# Substitutions in a minibinder against D-lyxose ketol-isomerase

Target, D-lyxose ketol-isomerase: MKRSEINKAITEAVNFFNRYSFKLPGFSHWTPIDWESKGSDYDEIRENGLGWDVTDFGSGQFSKKGLLLFTLRNGSQDEDRTSKSYAEKIMVVKEEQVTPYHYHWKKTEDIINRGGGELAIRLYMSDEHDKFSDKSFSASSDGRQIMCDPGELIVLSPGESITLTPKLYHSFWALKGSGDVLVGEVSESNDDSRDNRFYDEGPRFSEVDEDEPKKYLLVNEYK

Starting minibinder: MFKGLTNREVIRKFLKLFDEYERAETNLDKRRIITRMMELVGRVEAESEDKNSELYKAARAYYKLKKRYGVSNIDLDVYREGKRIFEKAYREER

The predicted pose of the binder on its target:
């Protein structure tokens, strides 16, 4: 991705969050220069991967295959430290902007439509070979168990949610014509650099062409 | 874990990925392989029954290495250090 694309995507996301009155913590606007004055008192942000995460999954086409998210809170992955057991993220999911099929090794998460358009999510259980299973399965949605066929398309309207358990493949996007979606995630604490299994090969973090100065640091750019 | 594989066989999967990394011709391919390595790290940590095994220790050591230098870092020195971690684990695994 180009740095100019990342800077633009974050600026647009801030405006989108403001339209829904979703307030971000102060560190969301810190520039690289601001970070130079931030000492060890802010190590939770660095160590737990809080902040901006923008990826095209190596596609070169962020608007078709990409994701912007902000991690509000997360726990430590260091077994020697006591920390929070949960994480919260907020995303802007654009119309037809696909997050590719992946599952998580250990985290359980709720994906929540917080506003805007309609969120499409397609689900498969994984099989013993990390392929799509052809077996039906159940999922929890808003306090009810629902039965899903392999490759079931779930559409979440604003306020609706679904629980994604470990080894459940999911891909999601905003439905064409419905508008962009404000998507919340509440989960067990994790590290996105290692808790993902992608169905198709591709990088989790994009290579960045520094065509203009950084306005923000990404979670994978802290020192 | 890993569908009937021994810890040594899993360590060999990491070593094969390091060999693929060395042969990779593009930065995109190197980043794809790093993502596969980190995927295996996550699986070892989630599914390991023995946290004292050389496999588990190596996975944790590699995770800490990648966190220190950046998880998307493709530097040759980081690659070489990662490979040494798993080579040692292969020799020491019972």
């Amino acid at each position: 991705m180009k740095r100019s694309e990342i800077n633009k995507a974050i600026t647009e996301a801030v405006n989108f969050f403001n339209r829904y009155s979703f307030k971000l913590p102060g560190f969301s606007h810190w520039t690289p220069i601001d970070w130079e004055s931030k000492g060890s008192d802010y190590d939770e942000i660095r160590e737990n991967g809080l902040g901006w995460d923008v990826t095209d999954f190596g596609s070169g086409q962020f608007s078709k295959k990409g994701l912007l998210l902000f991690t509000l809170r997360n726990g430590s992955q260091d077994e020697d430290r006591t920390s929070k057991s949960y994480a919260e993220k907020i995303m802007v999911v654009k119309e037809e902007q696909v997050t590719p099929y992946h599952y998580h090794w250990k985290k359980t998460e709720d994906i929540i439509n917080r506003g805007g358009g309609e969120l499409a999510i397609r689900l498969y259980m994984s099989d013993e070979h990390d392929k799509f299973s052809d077996k039906s399965f159940s999922a929890s949605s808003d306090g009810r168990q629902i039965m899903c066929d392999p490759g079931e398309l779930i559409v979440l309207s604003p306020g609706e949610s679904i629980t994604l358990t470990p080894k459940l493949y999911h891909s999601f996007w905003a439905l064409k014509g419905s508008g962009d979606v404000l998507v919340g995630e509440v989960s067990e604490s994790n590290d996105d650099s290692r808790d993902n299994r992608f169905y198709d090969e591709g990088p989790r973090f994009s290579e960045v062409d520094e065509d203009e100065p950084k306005k923000y640091l990404l979670v994978n750019e802290y020192k | 874990m890993f569908k009937g594989l021994t810890n040594r066989e899993v360590i060999r999967k990491f070593l094969k990925l390091f060999d693929e990394y060395e042969r990779a011709e593009t930065n995109l391919d190197k980043r794809r392989i790093i993502t596969r390595m980190m995927e295996l790290v996550g699986r070892v940590e989630a599914e390991s029954e023995d946290k004292n095994s050389e496999l588990y220790k190596a996975a944790r050591a590699y995770y800490k290495l990648k966190k220190r230098y950046g998880v998307s870092n493709i530097d040759l020195d980081v690659y070489r250090e990662g490979k040494r971690i798993f080579e040692k684990a292969y020799r020491e695994e019972r």

All structures and outcomes described here come from computed predictions, not from measurements of binding.

## 1. Arg36Val and Glu45Asp

Predicted affinity increases greatly with these helix 2 substitutions. Val36 gives up the arginine's salt bridge to target Glu201 but still packs against it, and no longer places a positive charge near target Arg197. Asp45 keeps the salt bridge to target Arg194 and adds one to Lys106, although it lies near target Glu79. Better charge matching may explain the gain, but neither substitution is tested alone. This mutant becomes the parent sequence.

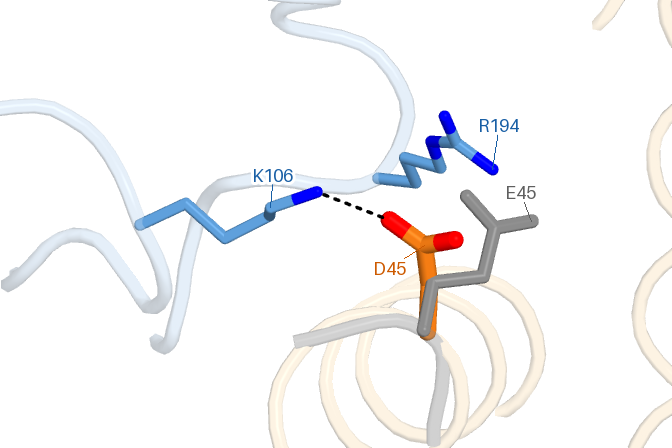
Glu45Asp beside target Lys106 and Arg194, with the old side chain gray, the new one orange and target residues blue. The close-ups each come from a single predicted structure, whose polar contacts are dashed; the text goes by what most predictions agree on, which may be fewer bonds.

## 2. Glu47Tyr

This helix 2 substitution is expected to reduce affinity. Tyr47 packs against target Trp105 and hydrogen-bonds to its backbone, which apparently does not repay the lost salt bridge to target Lys167 in this background. The parent sequence is retained.

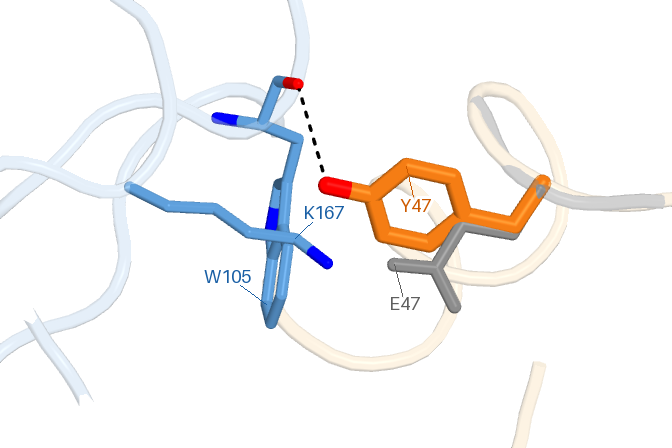
Glu47Tyr with target Trp105 and Lys167.

## 3. Phe2Ser and Leu28Lys

The calculation strongly disfavors this mutant, and it is dropped. Loop position 2 has no stable target contact in either form. In helix 2, Leu28 rests on target Pro203, whereas Lys28 only grazes target Glu207, and binder Thr35 loses its hydrogen bond to the target Arg204 backbone. Lost nonpolar packing is a plausible cause, though Phe2Ser could affect the binder's fold.

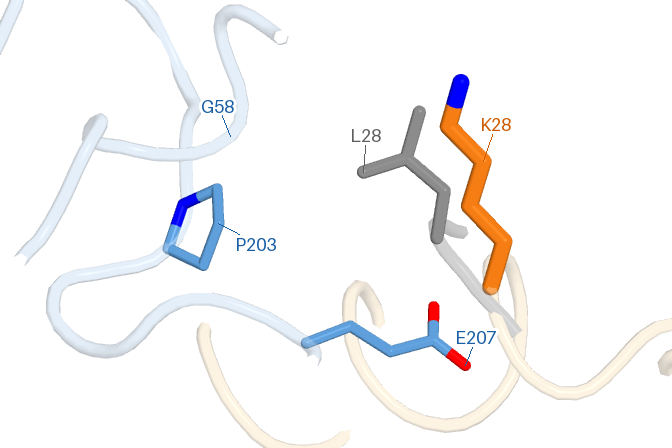
Leu28Lys with target Gly58, Pro203 and Glu207.

## 4. Arg43Met and Lys51Tyr

The mutant is inferior by the score and is not kept. Met43, in helix 2, preserves packing on target Trp105 but cannot form the arginine's salt bridge to target Asp130. Loop residue Tyr51 loses the lysine's salt bridge to target Glu79. Binder Lys3 now pairs with Asp130, apparently without making up the difference.

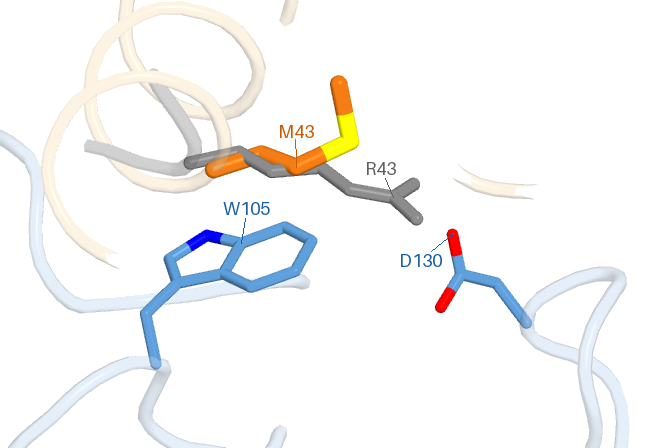
Arg43Met with target Trp105 and Asp130.

## 5. Arg32Ala

Predicted affinity decreases sharply, so the parent sequence stands. Arg32, in helix 2, lies against target Glu201 and Gly202 and forms a salt bridge with the glutamate. Alanine touches target Gly202 and Pro203 but loses Glu201 altogether. Because it removes both bulk and charge, either loss could be responsible.

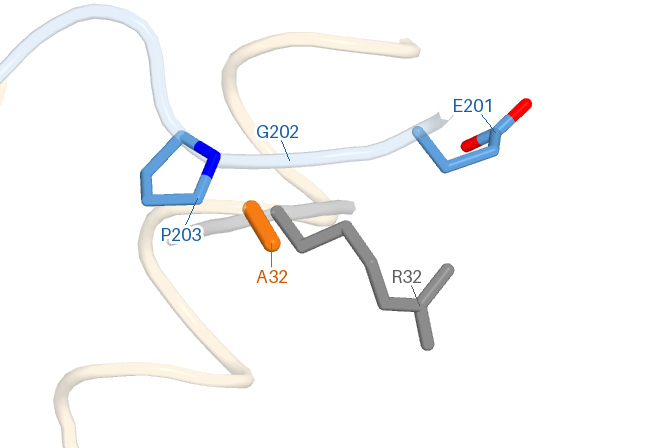
Arg32Ala with target Glu201, Gly202 and Pro203.

## 6. Arg31Tyr and Tyr63Met

The pair is computed to be unfavorable and is discarded. Tyr31 extends the helix 2 contact from target Glu207 to Phe205 and Ser206. In helix 3, Met63 still meets target Arg194 but loses the tyrosine's packing and hydrogen bond with target Asp191. That loss, or the broken salt bridge between binder Arg32 and target Glu201, may outweigh the added packing.

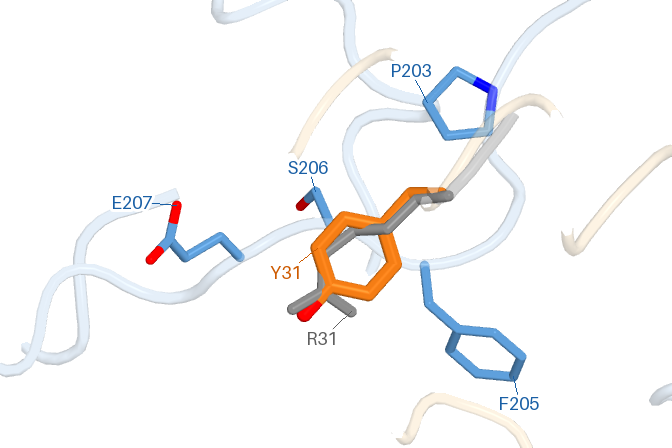
Arg31Tyr with target Pro203, Phe205, Ser206 and Glu207.

## 7. Tyr63Pro

This substitution is strongly disfavored by the calculation and is not adopted. No reliable binding arrangement emerges. Proline lacks the aromatic ring and hydroxyl that engage target Asp191 and Arg194, and, having no backbone NH, probably also distorts helix 3.

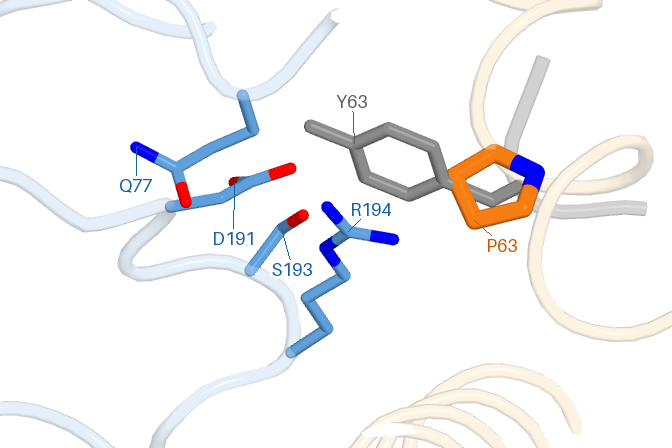
Tyr63Pro with target Gln77, Asp191, Ser193 and Arg194.

## 8. Thr35Leu

Leucine here is expected to reduce affinity greatly, and the parent sequence remains. The mutant cannot be placed on the target with confidence. Thr35, in helix 2, hydrogen-bonds to the target Arg204 backbone; leucine has no hydroxyl and may be too large for the site.

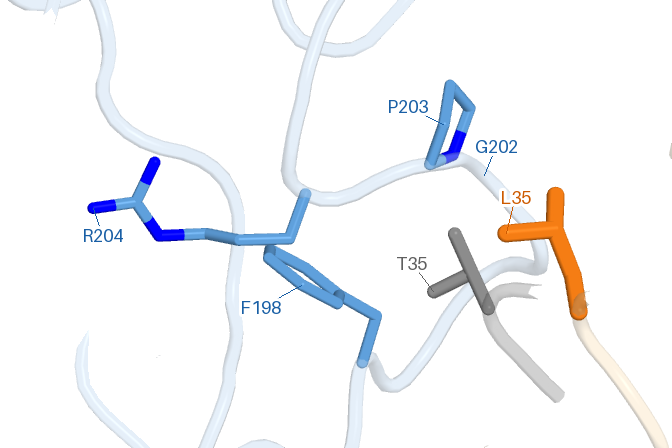
Thr35Leu with target Phe198, Gly202, Pro203 and Arg204.

## 9. Thr35Asn and Asp45Glu

The mutant is far inferior by the score and is set aside. Asn35 touches target Pro203 but loses the hydrogen bond to the Arg204 backbone, while binder Leu28 and Arg32 lose target Pro203 and Glu201, respectively. Glu45 preserves the salt bridges to target Lys106 and Arg194, making position 35 the likelier cause.

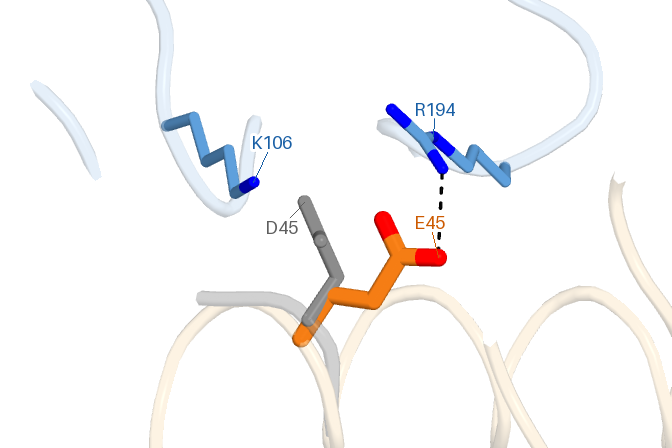
Asp45Glu with target Lys106 and Arg194.

## 10. Arg31Leu

This substitution is computed to be favorable. Leucine packs against target Glu207, as the arginine does without forming a salt bridge. One helical turn away, binder Thr35 gains packing on target Pro203 and Arg204, suggesting that a compact nonpolar side chain lets helix 2 settle more closely. The mutant is the new parent sequence.

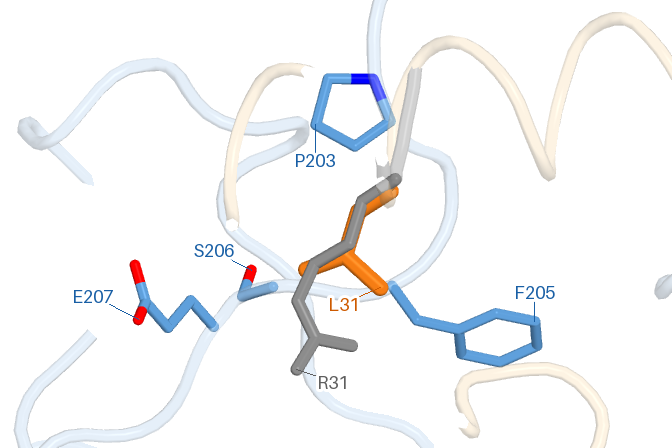
Arg31Leu with target Pro203, Phe205, Ser206 and Glu207.

## 11. Asn27Gln and Lys67Val

Predicted affinity decreases, and neither substitution is carried forward. Gln27, in helix 2, still touches target Glu207 but loses the asparagine's hydrogen bond to it. In helix 3, the short, uncharged Val67 scarcely reaches target Asp191, with which lysine forms a salt bridge. Either loss could contribute.

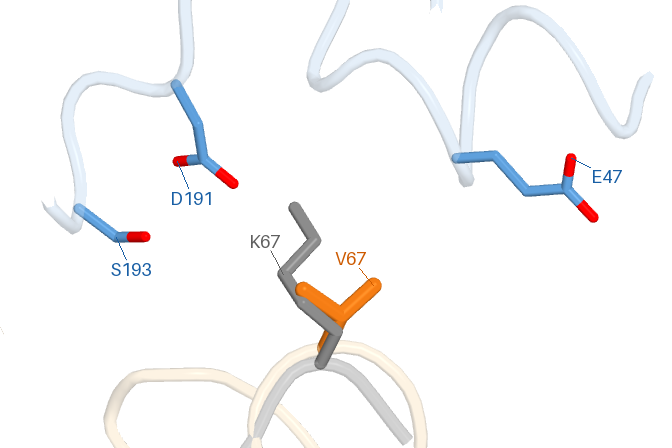
Lys67Val with target Glu47, Asp191 and Ser193.

## 12. Asn27Glu and Asp45Pro

These substitutions are expected to reduce affinity substantially, leaving the parent sequence in place. Glu27 replaces a hydrogen bond to target Glu207 with an approach between negative charges. Pro45 loses the salt bridges to target Lys106 and Arg194 and may bend helix 2, consistent with binder Arg32 and Glu39 also losing contacts.

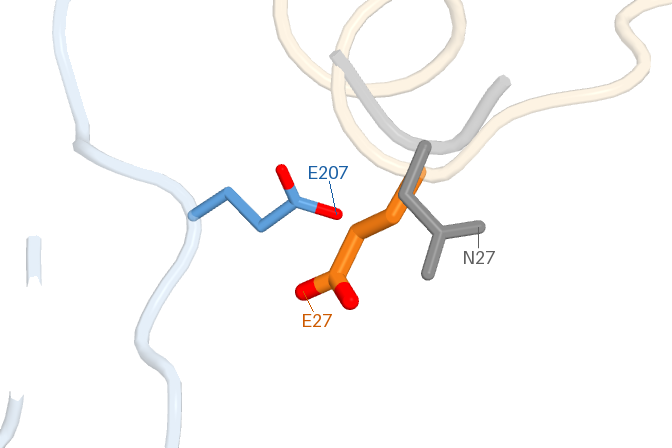
Asn27Glu with target Glu207.

## 13. Arg32Ile and Val36Ile

Predicted affinity is essentially unchanged, and the parent sequence is kept. Ile32 trades the salt bridge to target Glu201 for packing across Gly202 and Pro203, while Ile36 continues to cover Glu201. The contrast with Arg32Ala suggests that bulk can stand in for charge, although Ile36 or the now-present Leu31 may compensate.

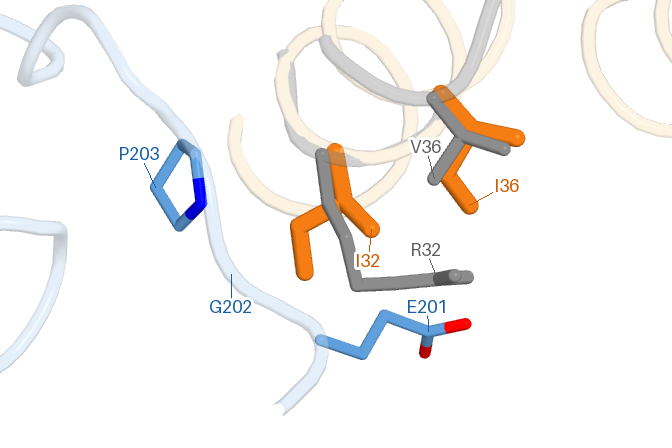
Arg32Ile and Val36Ile with target Glu201, Gly202 and Pro203.

## 14. Glu39Arg and Lys67Leu

The combination is computed to be highly unfavorable and is dropped. It yields no dependable model of the complex. In the parent sequence, Glu39 forms a salt bridge with target Arg197 and hydrogen-bonds to the Phe198 backbone, so arginine would probably be repelled. Leu67 also removes the charge that pairs with target Asp191.

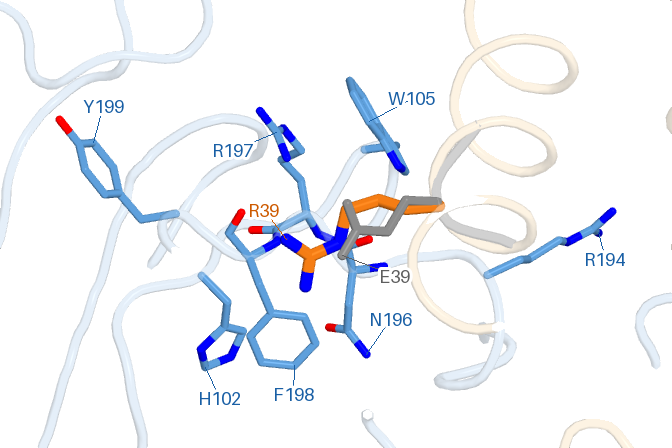
Glu39Arg, laid onto the parent sequence's pose, with target Trp105, Asn196, Arg197 and Phe198.

## 15. Met1Gln and Thr35Glu

Predicted affinity decreases steeply, and the mutant is not retained. Position 1 has no lasting target contact before or after. Glu35 keeps a hydrogen bond to the target Arg204 backbone, but binder Arg32 loses its contacts with target Glu201 and Gly202. A longer, charged residue may disturb its neighbors, so the hydrogen bond alone seems insufficient.

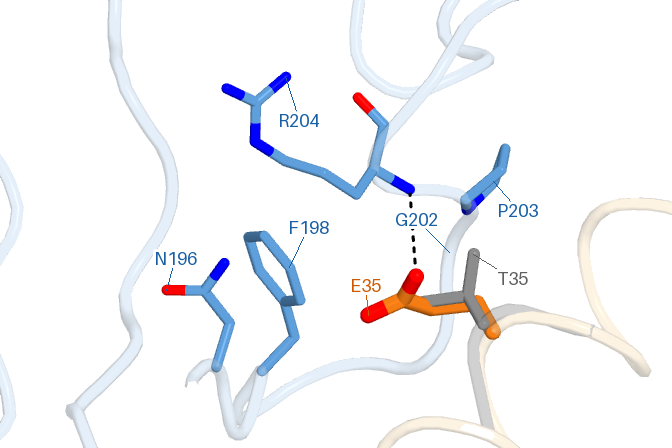
Thr35Glu with target Phe198, Gly202, Pro203 and Arg204.

## 16. Met38Gly and Glu39Gln

This helix 2 pair is expected to enhance affinity. Gly38 only brushes target Ser193, against which methionine packs. Gln39 loses the salt bridge to target Arg197 but keeps its packing there and the hydrogen bond to the Phe198 backbone. Binder Leu28, Ala46 and Arg60 gain contacts with target Gly58, Trp105 and Asp78, respectively, while binder Lys67 loses its salt bridge. The local contacts do not explain the gain, which may reflect a shift of the binder. Both substitutions enter the parent sequence.

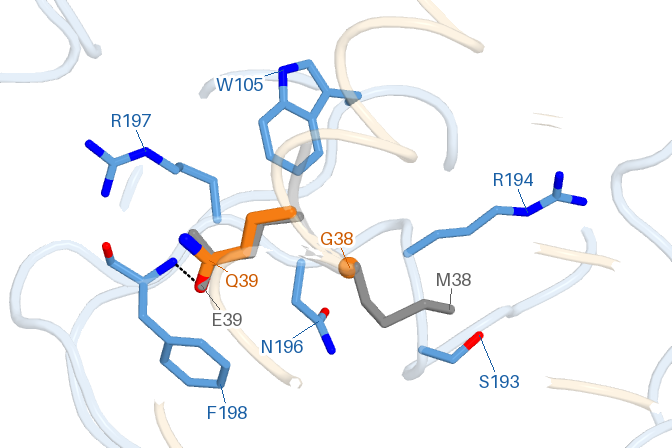
Glu39Gln and Met38Gly with target Trp105, Ser193, Arg194, Arg197 and Phe198.

## 17. Glu47Tyr

In the current background, the calculation shows no clear preference, and glutamate stays. Tyrosine again exchanges the salt bridge to target Lys167 for packing on Trp105. The contacts do not reveal why this exchange is costly in mutant 2 but neutral here.

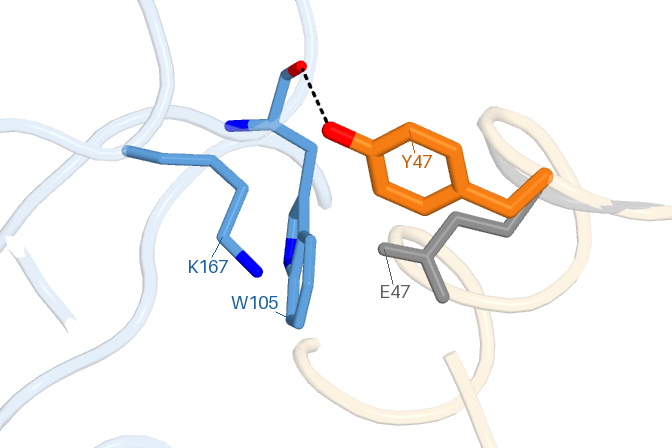
Glu47Tyr with target Trp105 and Lys167.

## 18. Asp45Trp

The mutant is comparable by the score and does not replace the parent sequence. Trp45 loses the salt bridges to target Lys106 and Arg194 but packs against both, as well as target Gln77 and Asp195. Broad aromatic contact apparently offsets the lost charge pairing.

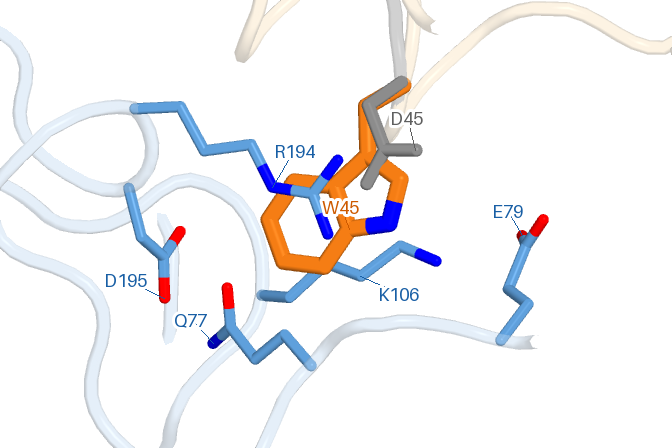
Asp45Trp with target Gln77, Glu79, Lys106, Arg194 and Asp195.

## Final design and target preferences

The best design is mutant 16, carrying Arg31Leu, Arg36Val, Met38Gly, Glu39Gln and Glu45Asp. Its interface is modelled with confidence, and its predicted affinity is far above that of the starting minibinder.

Final sequence: MFKGLTNREVIRKFLKLFDEYERAETNLDKLRIITVMGQLVGRVDAESEDKNSELYKAARAYYKLKKRYGVSNIDLDVYREGKRIFEKAYREER

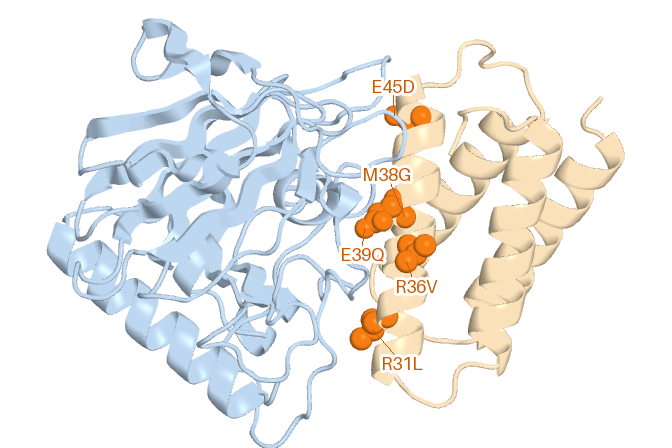
The final complex, with the target pale blue, the binder pale orange and side chains that differ from the start as orange spheres.

The predictions favor a binder whose helix 2 lies closely along target Arg197 to Glu207. Position 35 suits a small hydroxyl-bearing threonine facing the target Arg204 backbone; every mutant replacing it fares much worse. Around it, the calculations favor leucine at 31 and bulk at 32, where arginine, or isoleucine alongside Ile36, serves. Paired substitutions also support Asn27 against target Glu207, nonpolar residues at 28 and 36, and Gln39 together with Gly38.

Farther along, Arg43 suits target Trp105 and Asp130, and position 45 accepts an acid or tryptophan against target Lys106 and Arg194. Tyrosine offers no advantage over binder Glu47. In helix 3, the predictions favor keeping Tyr63 and, less certainly, Lys67 near target Asp191.

The calculations argue against proline in these helices, alanine at 32, larger residues at 35 and, on the evidence of paired substitutions, like charges facing target Arg197 or Glu207. Several salt bridges can be lost without predicted cost when packing is preserved or extended.